The target is a YbhB/YbcL family Raf kinase inhibitor-like protein.

Target sequence: MKITSDDLKNGVWDDSISHLTCGKNESPQLSIEPVNGAVSYAVYMLDPDGHDWEHWASIGSETEIVHGDNPGSYVGPYPPSGTHRYIIYVFALKKEIYDLPGSFDAPGNRIEEIRSALGPLTLDEGSLTGTFTRRKGVI

Starting minibinder sequence: QFPGYEADSPRALLAEMREVFGEPNPDEDPVEFLVRQYERLKARYGEEDPNIQAMAFLIYREFH

Predicted structure:
């Protein structure tokens, strides 16, 4: 499915979603294209450049998610160096679940393993890639 | 135990690592300095070295 965000401009995440002191640690706005038969949508943010860190994991029925309305758990981008990719993955699911694969705010959350675990329930998958760059001298 | 395990904040980790690795270059970001030391030591001792694993854990616990 198609995913868009008002917080993503020219492939760059807005400072407000960052955990840096110059940001607000607020989840990005998402518009998710509705999938026929979907009962729920699992939403992840993963950093493949930061040891597959899981920055966001949530599940809900809404396809319009407002900025800062993180129904699950969220910790914003906080890269130690350079530019990291912070990739949104959305899985449209044919039933409601309460035990999401992965470990929030921890490394080792490979997208291939999350995709495989949700596969039996997944009607469609979408992704949205954005970057965030370390701000010099900012904690 | 590797230095920095007792650090409970990004600033505390940077202070511990400054004692171990010294000062960054004058215009270098302190966090990027720490990552540069990690990459240098990883290249020398290998990713599987227990101290390299510990250093990765400490850096990425505080910064991600």
């Amino acid at each position: 499915m198609k995913i868009t965000s008002d917080d993503l401009k020219n492939g760059v995440w807005d400072d407000s979603i960052s955990h840096l002191t110059c940001g607000k640690n607020e989840s990005p706005q998402l518009s998710i294209e509705p999938v026929n038969g979907a009962v729920s949508y699992a939403v992840y943010m993963l950093d493949p450049d930061g040891h597959d860190w899981e920055h966001w994991a949530s599940i809900g029925s809404e396809t319009e998610i407002v900025h800062g309305d993180n129904p699950g758990s969220y910790v914003g981008p906080y890269p130690p160096s350079g530019t990291h990719r912070y990739i949104i993955y959305v899985f449209a699911l044919k039933k409601e679940i309460y035990d999401l694969p992965g470990s929030f705010d921890a490394p080792g959350n490979r997208i291939e393993e999350i995709r495989s675990a949700l596969g039996p329930l997944t009607l469609d998958e979408g992704s949205l890639t954005g970057t965030f760059t370390r701000r010099k001298g900012v904690i | 135990q590797f230095p920095g395990y007792e650090a409970d904040s990004p600033r505390a980790l940077l202070a511990e690592m400054r004692e171990v690795f010294g000062e960054p270059n004058p215009d270098e970001d302190p966090v990027e300095f720490l990552v540069r030391q990690y990459e240098r030591l990883k290249a020398r001792y290998g990713e599987e070295d227990p101290n390299i694993q510990a250093m990765a854990f400490l850096i990425y616990r505080e910064f991600h």

All structures and binding outcomes below are computed predictions, not measurements.

## Round 1: Glu32Phe

With Glu32Phe, the design is expected to be a weaker binder than the starting sequence, which remains the incumbent. Glu32, in binder helix 2, lies against target Ser81 and Arg134, whereas the mutant cannot be placed reliably on the target. A flexible, acidic side chain probably suits this polar, positively charged patch better than an aromatic ring.

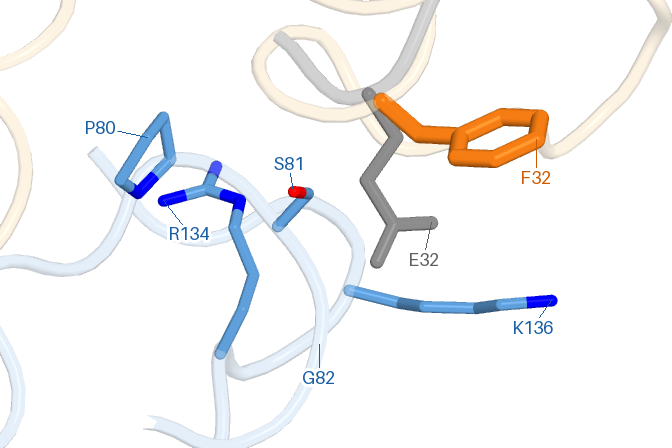
Glu32Phe overlaid on the earlier pose near target Ser81, Arg134 and Lys136, with the old side chain gray, the new one orange and target residues blue. The close-ups each come from a single predicted structure, whose polar contacts are dashed; the text follows the consensus of the predictions, so the two can differ.

## Round 2: Leu14Val/Asp29Asn

Leu14Val/Asp29Asn gives a weaker predicted binder and is dropped. Binder Leu14, in helix 1, only grazes target Ile139, while loop residue Asp29 forms a salt bridge with target Arg134, touches Lys136 and hydrogen-bonds to the Gly137 backbone. The mutant has no dependable binding geometry. Losing the charge that pairs with Arg134 is a plausible cause, although neither mutation is tested alone.

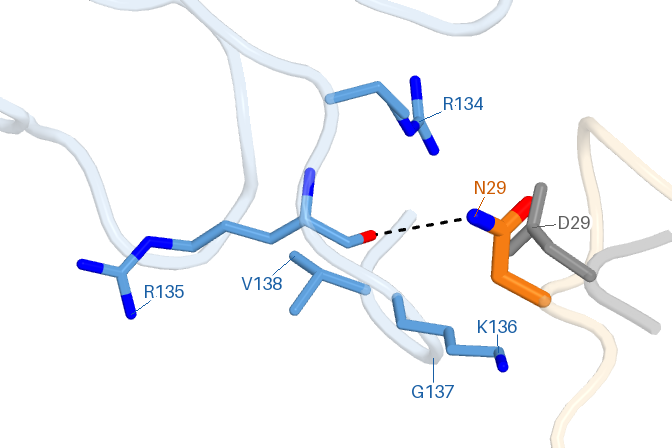
Asp29Asn beside target Arg134, Lys136 and Gly137.

## Round 3: His64Pro

His64Pro is expected to make a much stronger binder, and it becomes the incumbent. The binder's terminal histidine rests against target Trp53 and His55, hydrogen-bonds to Asp105, and uses its backbone to bond with His55, Tyr78 and Tyr86. Proline gives up the bonds to His55 and Asp105, keeps the other contacts and adds packing against Tyr78. Its rigid, nonpolar ring may fit this aromatic pocket while steadying the backbone.

Elsewhere, binder Leu14, Glu32 and Ala56 gain contact with target Ile139, Lys136 and His51, respectively. Binder Pro10 loses its packing against Tyr78, as does Asp29 against Lys136.

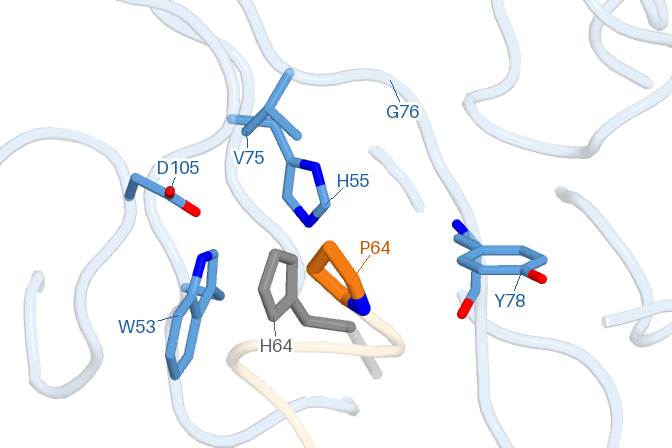
His64Pro among target Trp53, His55, Tyr78 and Asp105.

## Round 4: Pro10Glu/Asn51Arg

The Pro10Glu/Asn51Arg variant is expected to be a weaker binder than the incumbent and is set aside. Pro10, in binder helix 1, brushes target Ile139, and the glutamate finds no lasting partner. Position 51, in helix 3, makes no consistent contact in either form. The cost may be indirect, since binder Arg11, Asp29 and Glu32 lose interactions with target Ile139, Gly137 and Lys136, respectively.

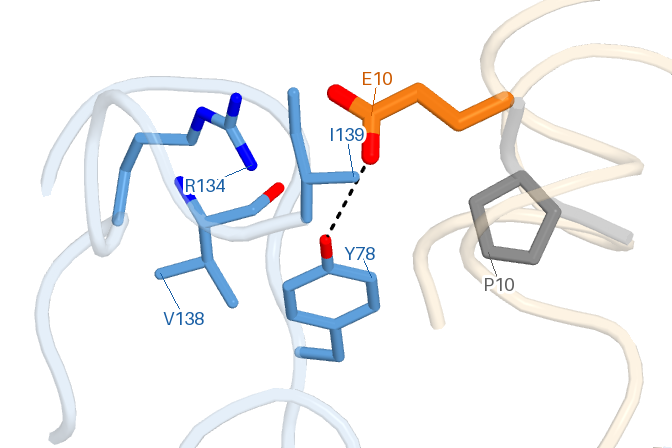
Pro10Glu with target Tyr78, Arg134 and Ile139.

## Round 5: Ile59Val

Ile59Val yields a much weaker predicted binder, so isoleucine stays. Ile59, in binder helix 3, presses against target Pro80, and with valine no convincing complex forms. The difference is a single carbon, which suggests that nonpolar packing around Pro80 depends closely on side-chain reach.

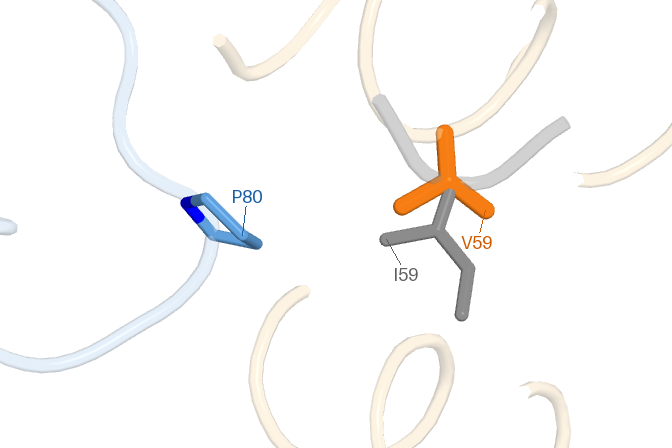
Ile59Val next to target Pro80.

## Round 6: Val35Ile

After Val35Ile, a much weaker binder is expected, and the incumbent stands. Val35, in binder helix 2, sits against target Pro80 and Ser81, while the mutant's placement is uncertain. Isoleucine is also nonpolar and branched, so its extra bulk is the likely problem, perhaps disturbing how the binder sits on this loop.

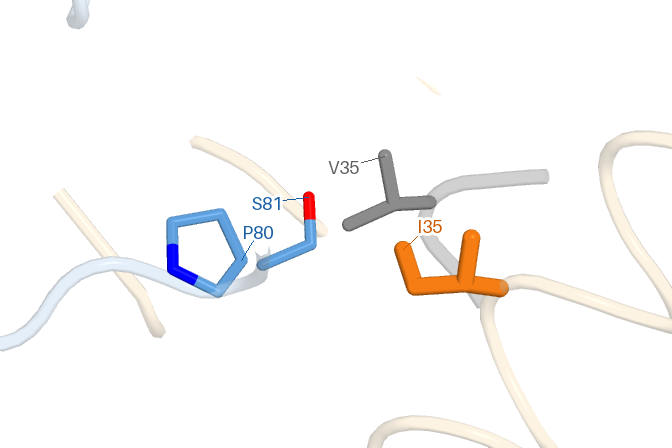
Val35Ile beside target Pro80 and Ser81.

## Round 7: Pro10Glu/Glu16Ala

Pro10Glu/Glu16Ala leaves predicted binding essentially unchanged and is not carried forward. In binder helix 1, position 10 trades a glancing contact with target Ile139 for one with Tyr78, and position 16 has no stable partner before or after. Binder Glu6 gains a hydrogen bond to target His19, while Arg11, Asp29 and Tyr60 lose interactions with target Ile139, Gly137 and His84, respectively. These shifts may roughly cancel.

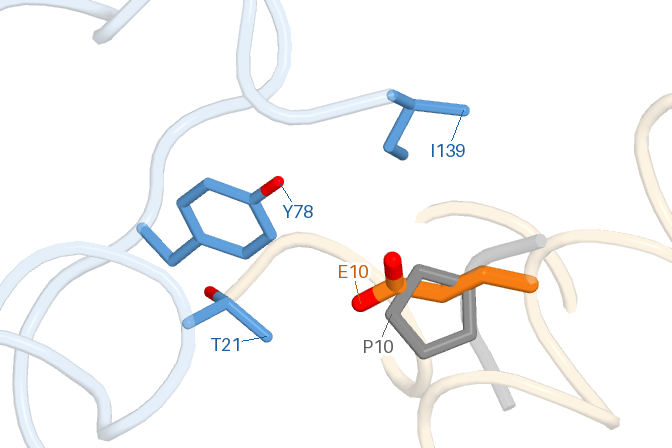
Pro10Glu with target Thr21, Tyr78 and Ile139.

## Round 8: Phe57Arg/Pro64Gln

Combining Phe57Arg/Pro64Gln is expected to produce a much weaker binder, and neither mutation is kept. Phe57, in binder helix 3, lies against target Trp53 and Pro107, and binder Pro64 meets Trp53, His55 and Tyr78. The variant adopts no well-defined position on the target. Both mutations replace a nonpolar ring with a flexible, polar side chain at a largely aromatic surface, so either could be responsible.

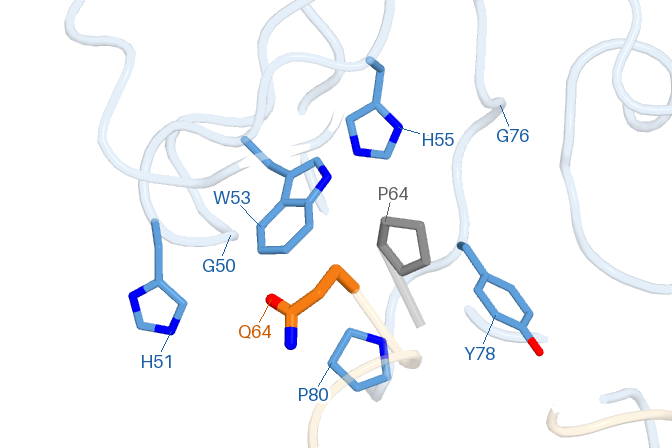
Pro64Gln among target Trp53, His55 and Tyr78.

## Round 9: Phe2Leu/Tyr60Phe

Phe2Leu/Tyr60Phe is predicted to be a weaker binder and does not replace the incumbent. Binder position 2, in the opening loop, has no persistent target contact with either side chain. In helix 3, Phe60 touches the same target residues as Tyr60: Gly50, His51, Trp53, Pro80 and His84. The contacts do not explain the decline or show which mutation causes it.

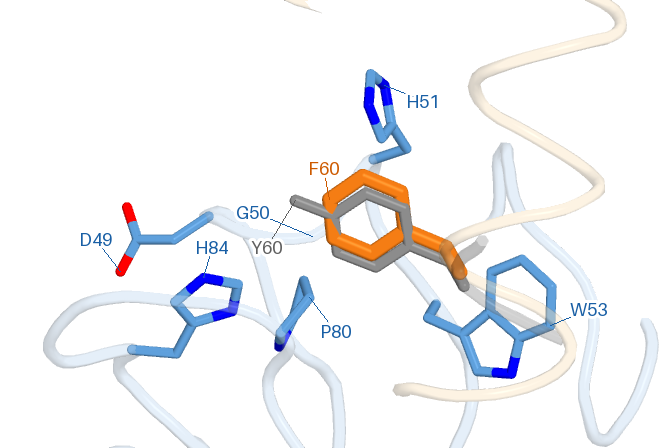
Tyr60Phe with target Gly50, His51, Trp53, Pro80 and His84.

## Round 10: Arg11Glu/Phe57Gly

With Arg11Glu/Phe57Gly, the expectation is a much weaker binder, and the pair is discarded. Arg11, in binder helix 1, leans on target Ile139, and binder Phe57 covers Trp53 and Pro107. No reliable complex emerges for the mutant. Glycine removes the aromatic packing and may loosen helix 3, though the charge reversal near the target's last residue could also contribute.

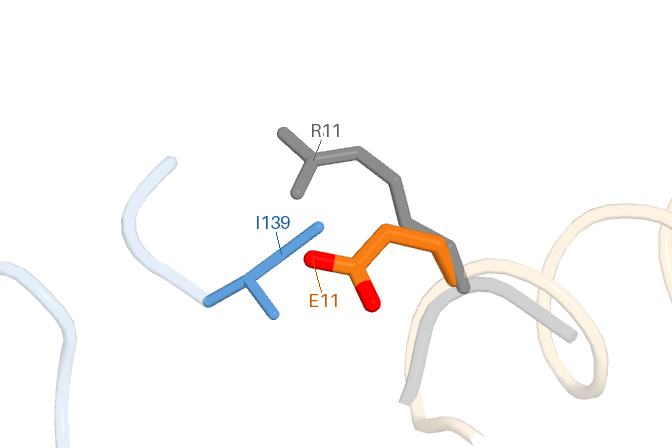
Arg11Glu beside target Ile139.

## Round 11: Pro10Glu/Glu62Thr

Pro10Glu/Glu62Thr is expected to give a much stronger binder, and both mutations join His64Pro in the incumbent. Where binder Pro10 only skims target Ile139, Glu10 packs against it and hydrogen-bonds to Thr21. Position 62, in helix 3, stays in marginal contact with target Tyr78. Binder Phe2 now lies against target Leu20 and Lys24, with a hydrogen bond between its backbone and that of Leu20. Meanwhile, binder Asp29 loses its bond to Gly137, and Glu32 and Tyr60 lose packing against Lys136 and His84, respectively.

The newly engaged opening loop plausibly accounts for the gain. Pro10Glu brings no benefit with other partners in rounds 4 and 7, and Glu62Thr is not tested alone, so the credit belongs to the pair.

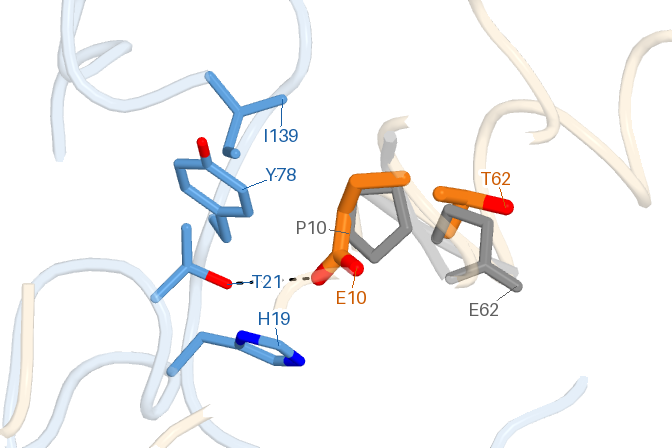
Pro10Glu/Glu62Thr with target His19, Thr21, Tyr78 and Ile139.

## Round 12: Glu32Phe

On the new incumbent, Glu32Phe makes a much weaker predicted binder and is rejected. Binder Glu32 here touches target Ser81 and forms a salt bridge with Lys136, which phenylalanine cannot supply. As in round 1, the mutant lacks a trustworthy placement, supporting a preference for an acidic residue at this patch.

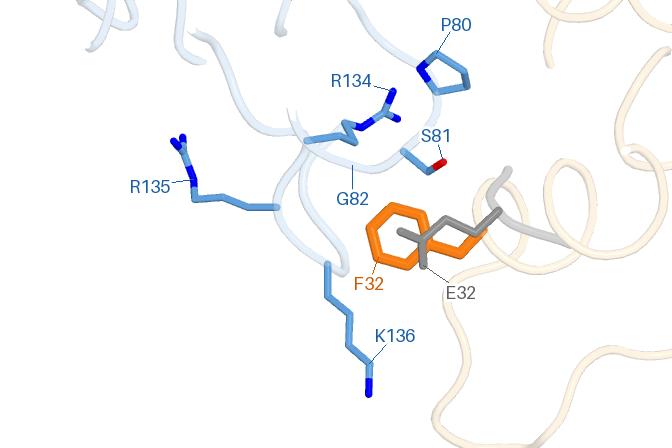
Glu32Phe near target Ser81, Arg134 and Lys136.

## Round 13: Val31Asn/Pro64Val

The Val31Asn/Pro64Val design is expected to be a much weaker binder, leaving the incumbent in place. Val31, in binder helix 2, contacts target Pro80 and Arg134. Binder Pro64 now rests against His19 and His55 and retains its backbone bonds to Tyr78 and Tyr86. The mutant's binding mode is unresolved. Asparagine may be too polar beside Pro80, and valine lacks proline's backbone constraint, but the two effects cannot be separated.

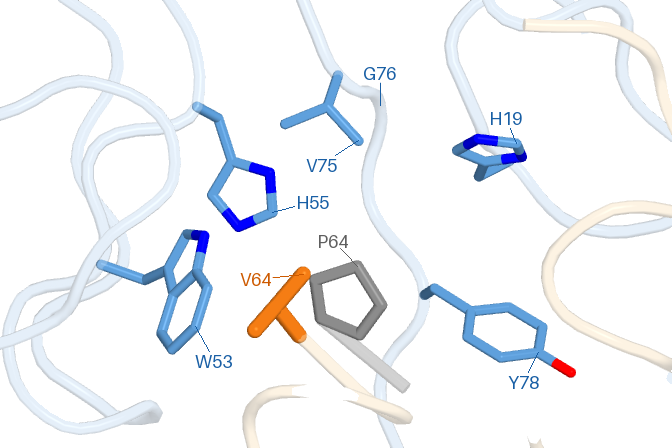
Pro64Val among target His19, Trp53, His55 and Tyr78.

## Round 14: Val35Ile

Val35Ile, applied to the current incumbent, again gives a much weaker predicted binder, and valine is retained. This time Ile35 keeps the contacts with target Pro80 and Ser81, and the losses appear elsewhere. Binder Phe2 loses its backbone bond to target Leu20 and its packing against Lys24, and binder Tyr5 leaves Leu20. The added bulk may shift the binder enough to loosen its opening loop.

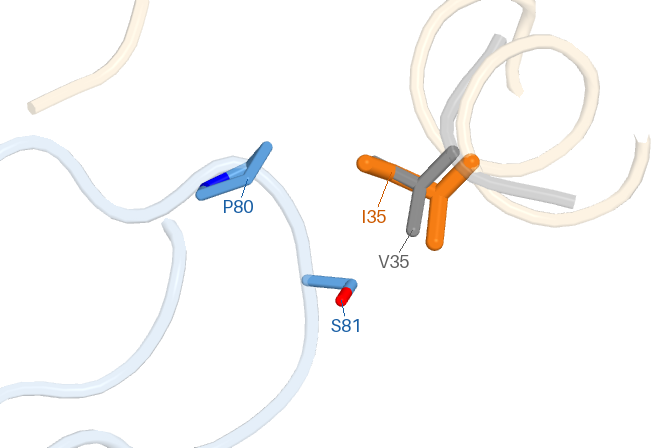
Val35Ile with target Pro80 and Ser81.

## Round 15: Glu10Met/Tyr60Trp

For Glu10Met/Tyr60Trp, the prediction is a much weaker binder, so the incumbent holds. Binder Glu10 bonds to target Thr21 and touches Ile139, while binder Tyr60 fits among Gly50, His51, Trp53 and Pro80. The variant cannot be positioned with confidence. Methionine is a poor hydrogen-bond partner, and tryptophan may be too large for its site, so both are possible causes.

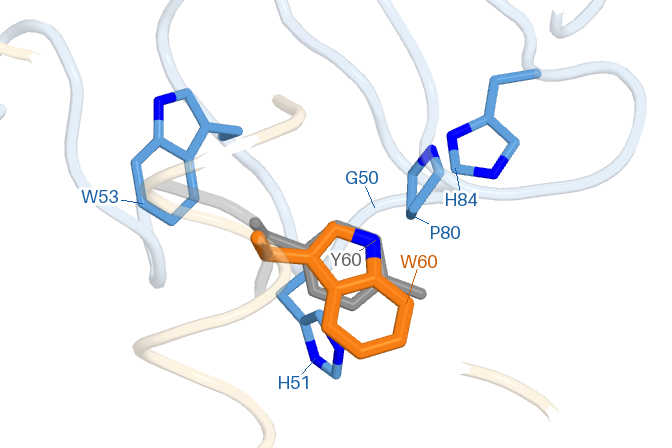
Tyr60Trp among target Gly50, His51, Trp53 and Pro80.

## Round 16: Phe63Leu

Phe63Leu is expected to result in a much weaker binder and is not adopted. Phe63, in the binder's closing loop, contacts target Tyr78, Pro80 and Ile139, and with leucine no clear bound arrangement remains. Hydrophobicity alone appears insufficient, perhaps because a broad, flat ring is needed to span these residues.

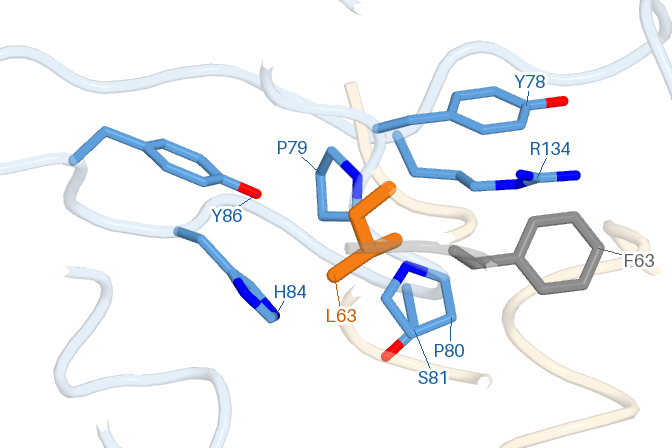
Phe63Leu overlaid on the earlier pose near target Tyr78, Pro79 and Pro80.

## Round 17: Phe57Tyr/Phe63Val

Phe57Tyr/Phe63Val produces a much weaker predicted binder, and the incumbent is unchanged. Binder Phe57 meets target Trp53 and Pro107, and binder Phe63 meets Tyr78, Pro80 and Ile139, but the mutant has no credible placement. Given round 16, losing the ring at position 63 may be sufficient explanation. The effect of the added hydroxyl at position 57 remains unknown.

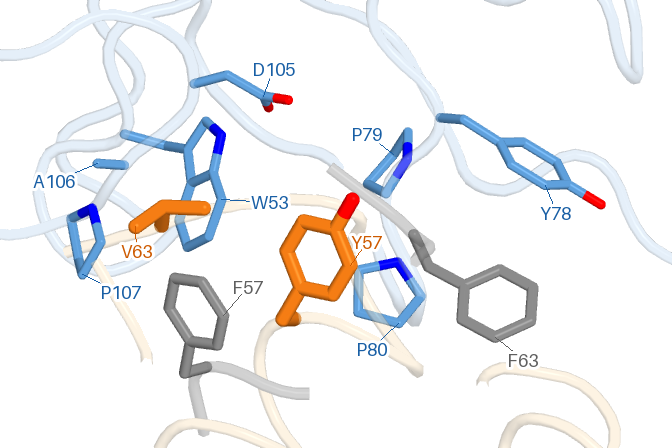
Phe57Tyr/Phe63Val overlaid on the earlier pose near target Trp53, Tyr78, Pro80 and Pro107.

## Final design and target preferences

The best design is the incumbent from round 11, carrying Pro10Glu/Glu62Thr/His64Pro. It is expected to be a much stronger binder than the starting sequence, and its interface is predicted with confidence.

Final sequence: QFPGYEADSERALLAEMREVFGEPNPDEDPVEFLVRQYERLKARYGEEDPNIQAMAFLIYRTFP

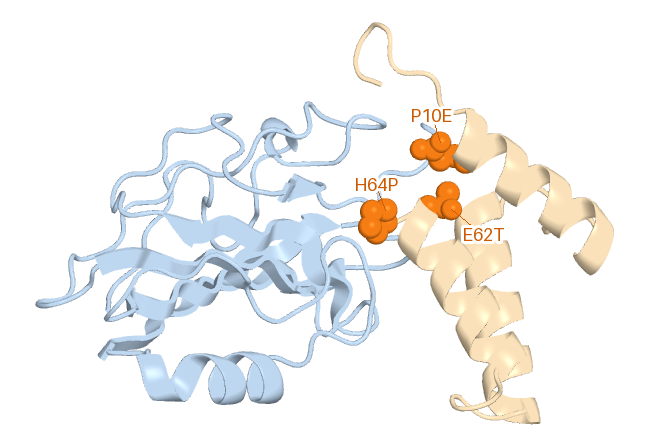
The final complex, with the target pale blue, the binder pale orange and the Pro10Glu/Glu62Thr/His64Pro side chains as orange spheres.

The predictions favor closely fitted nonpolar packing around target Pro80, supplied by binder Val31, Val35, Ile59, Tyr60 and Phe63. Size and shape appear critical, since Val35Ile, Ile59Val and Phe63Leu each sharply weaken predicted binding. At the binder's terminus, proline is favored over histidine, with its backbone bonded to target Tyr78 and Tyr86. Keeping binder Phe57 and Tyr60 against target Trp53 also looks advisable, although that evidence, like the evidence for Val31, comes only from paired mutations.

Around this core, the predictions favor acidic side chains at binder positions 29 and 32, facing target Arg134 and Lys136, with the more direct support at position 32. They also favor Glu10 together with Thr62, a combination in which Glu10 reaches target Thr21 and binder Phe2 engages Leu20 and Lys24. The changes to avoid are resizing the side chains around target Pro80, removing the binder's aromatic rings at the interface, and neutralizing the acids that face the target's basic patch.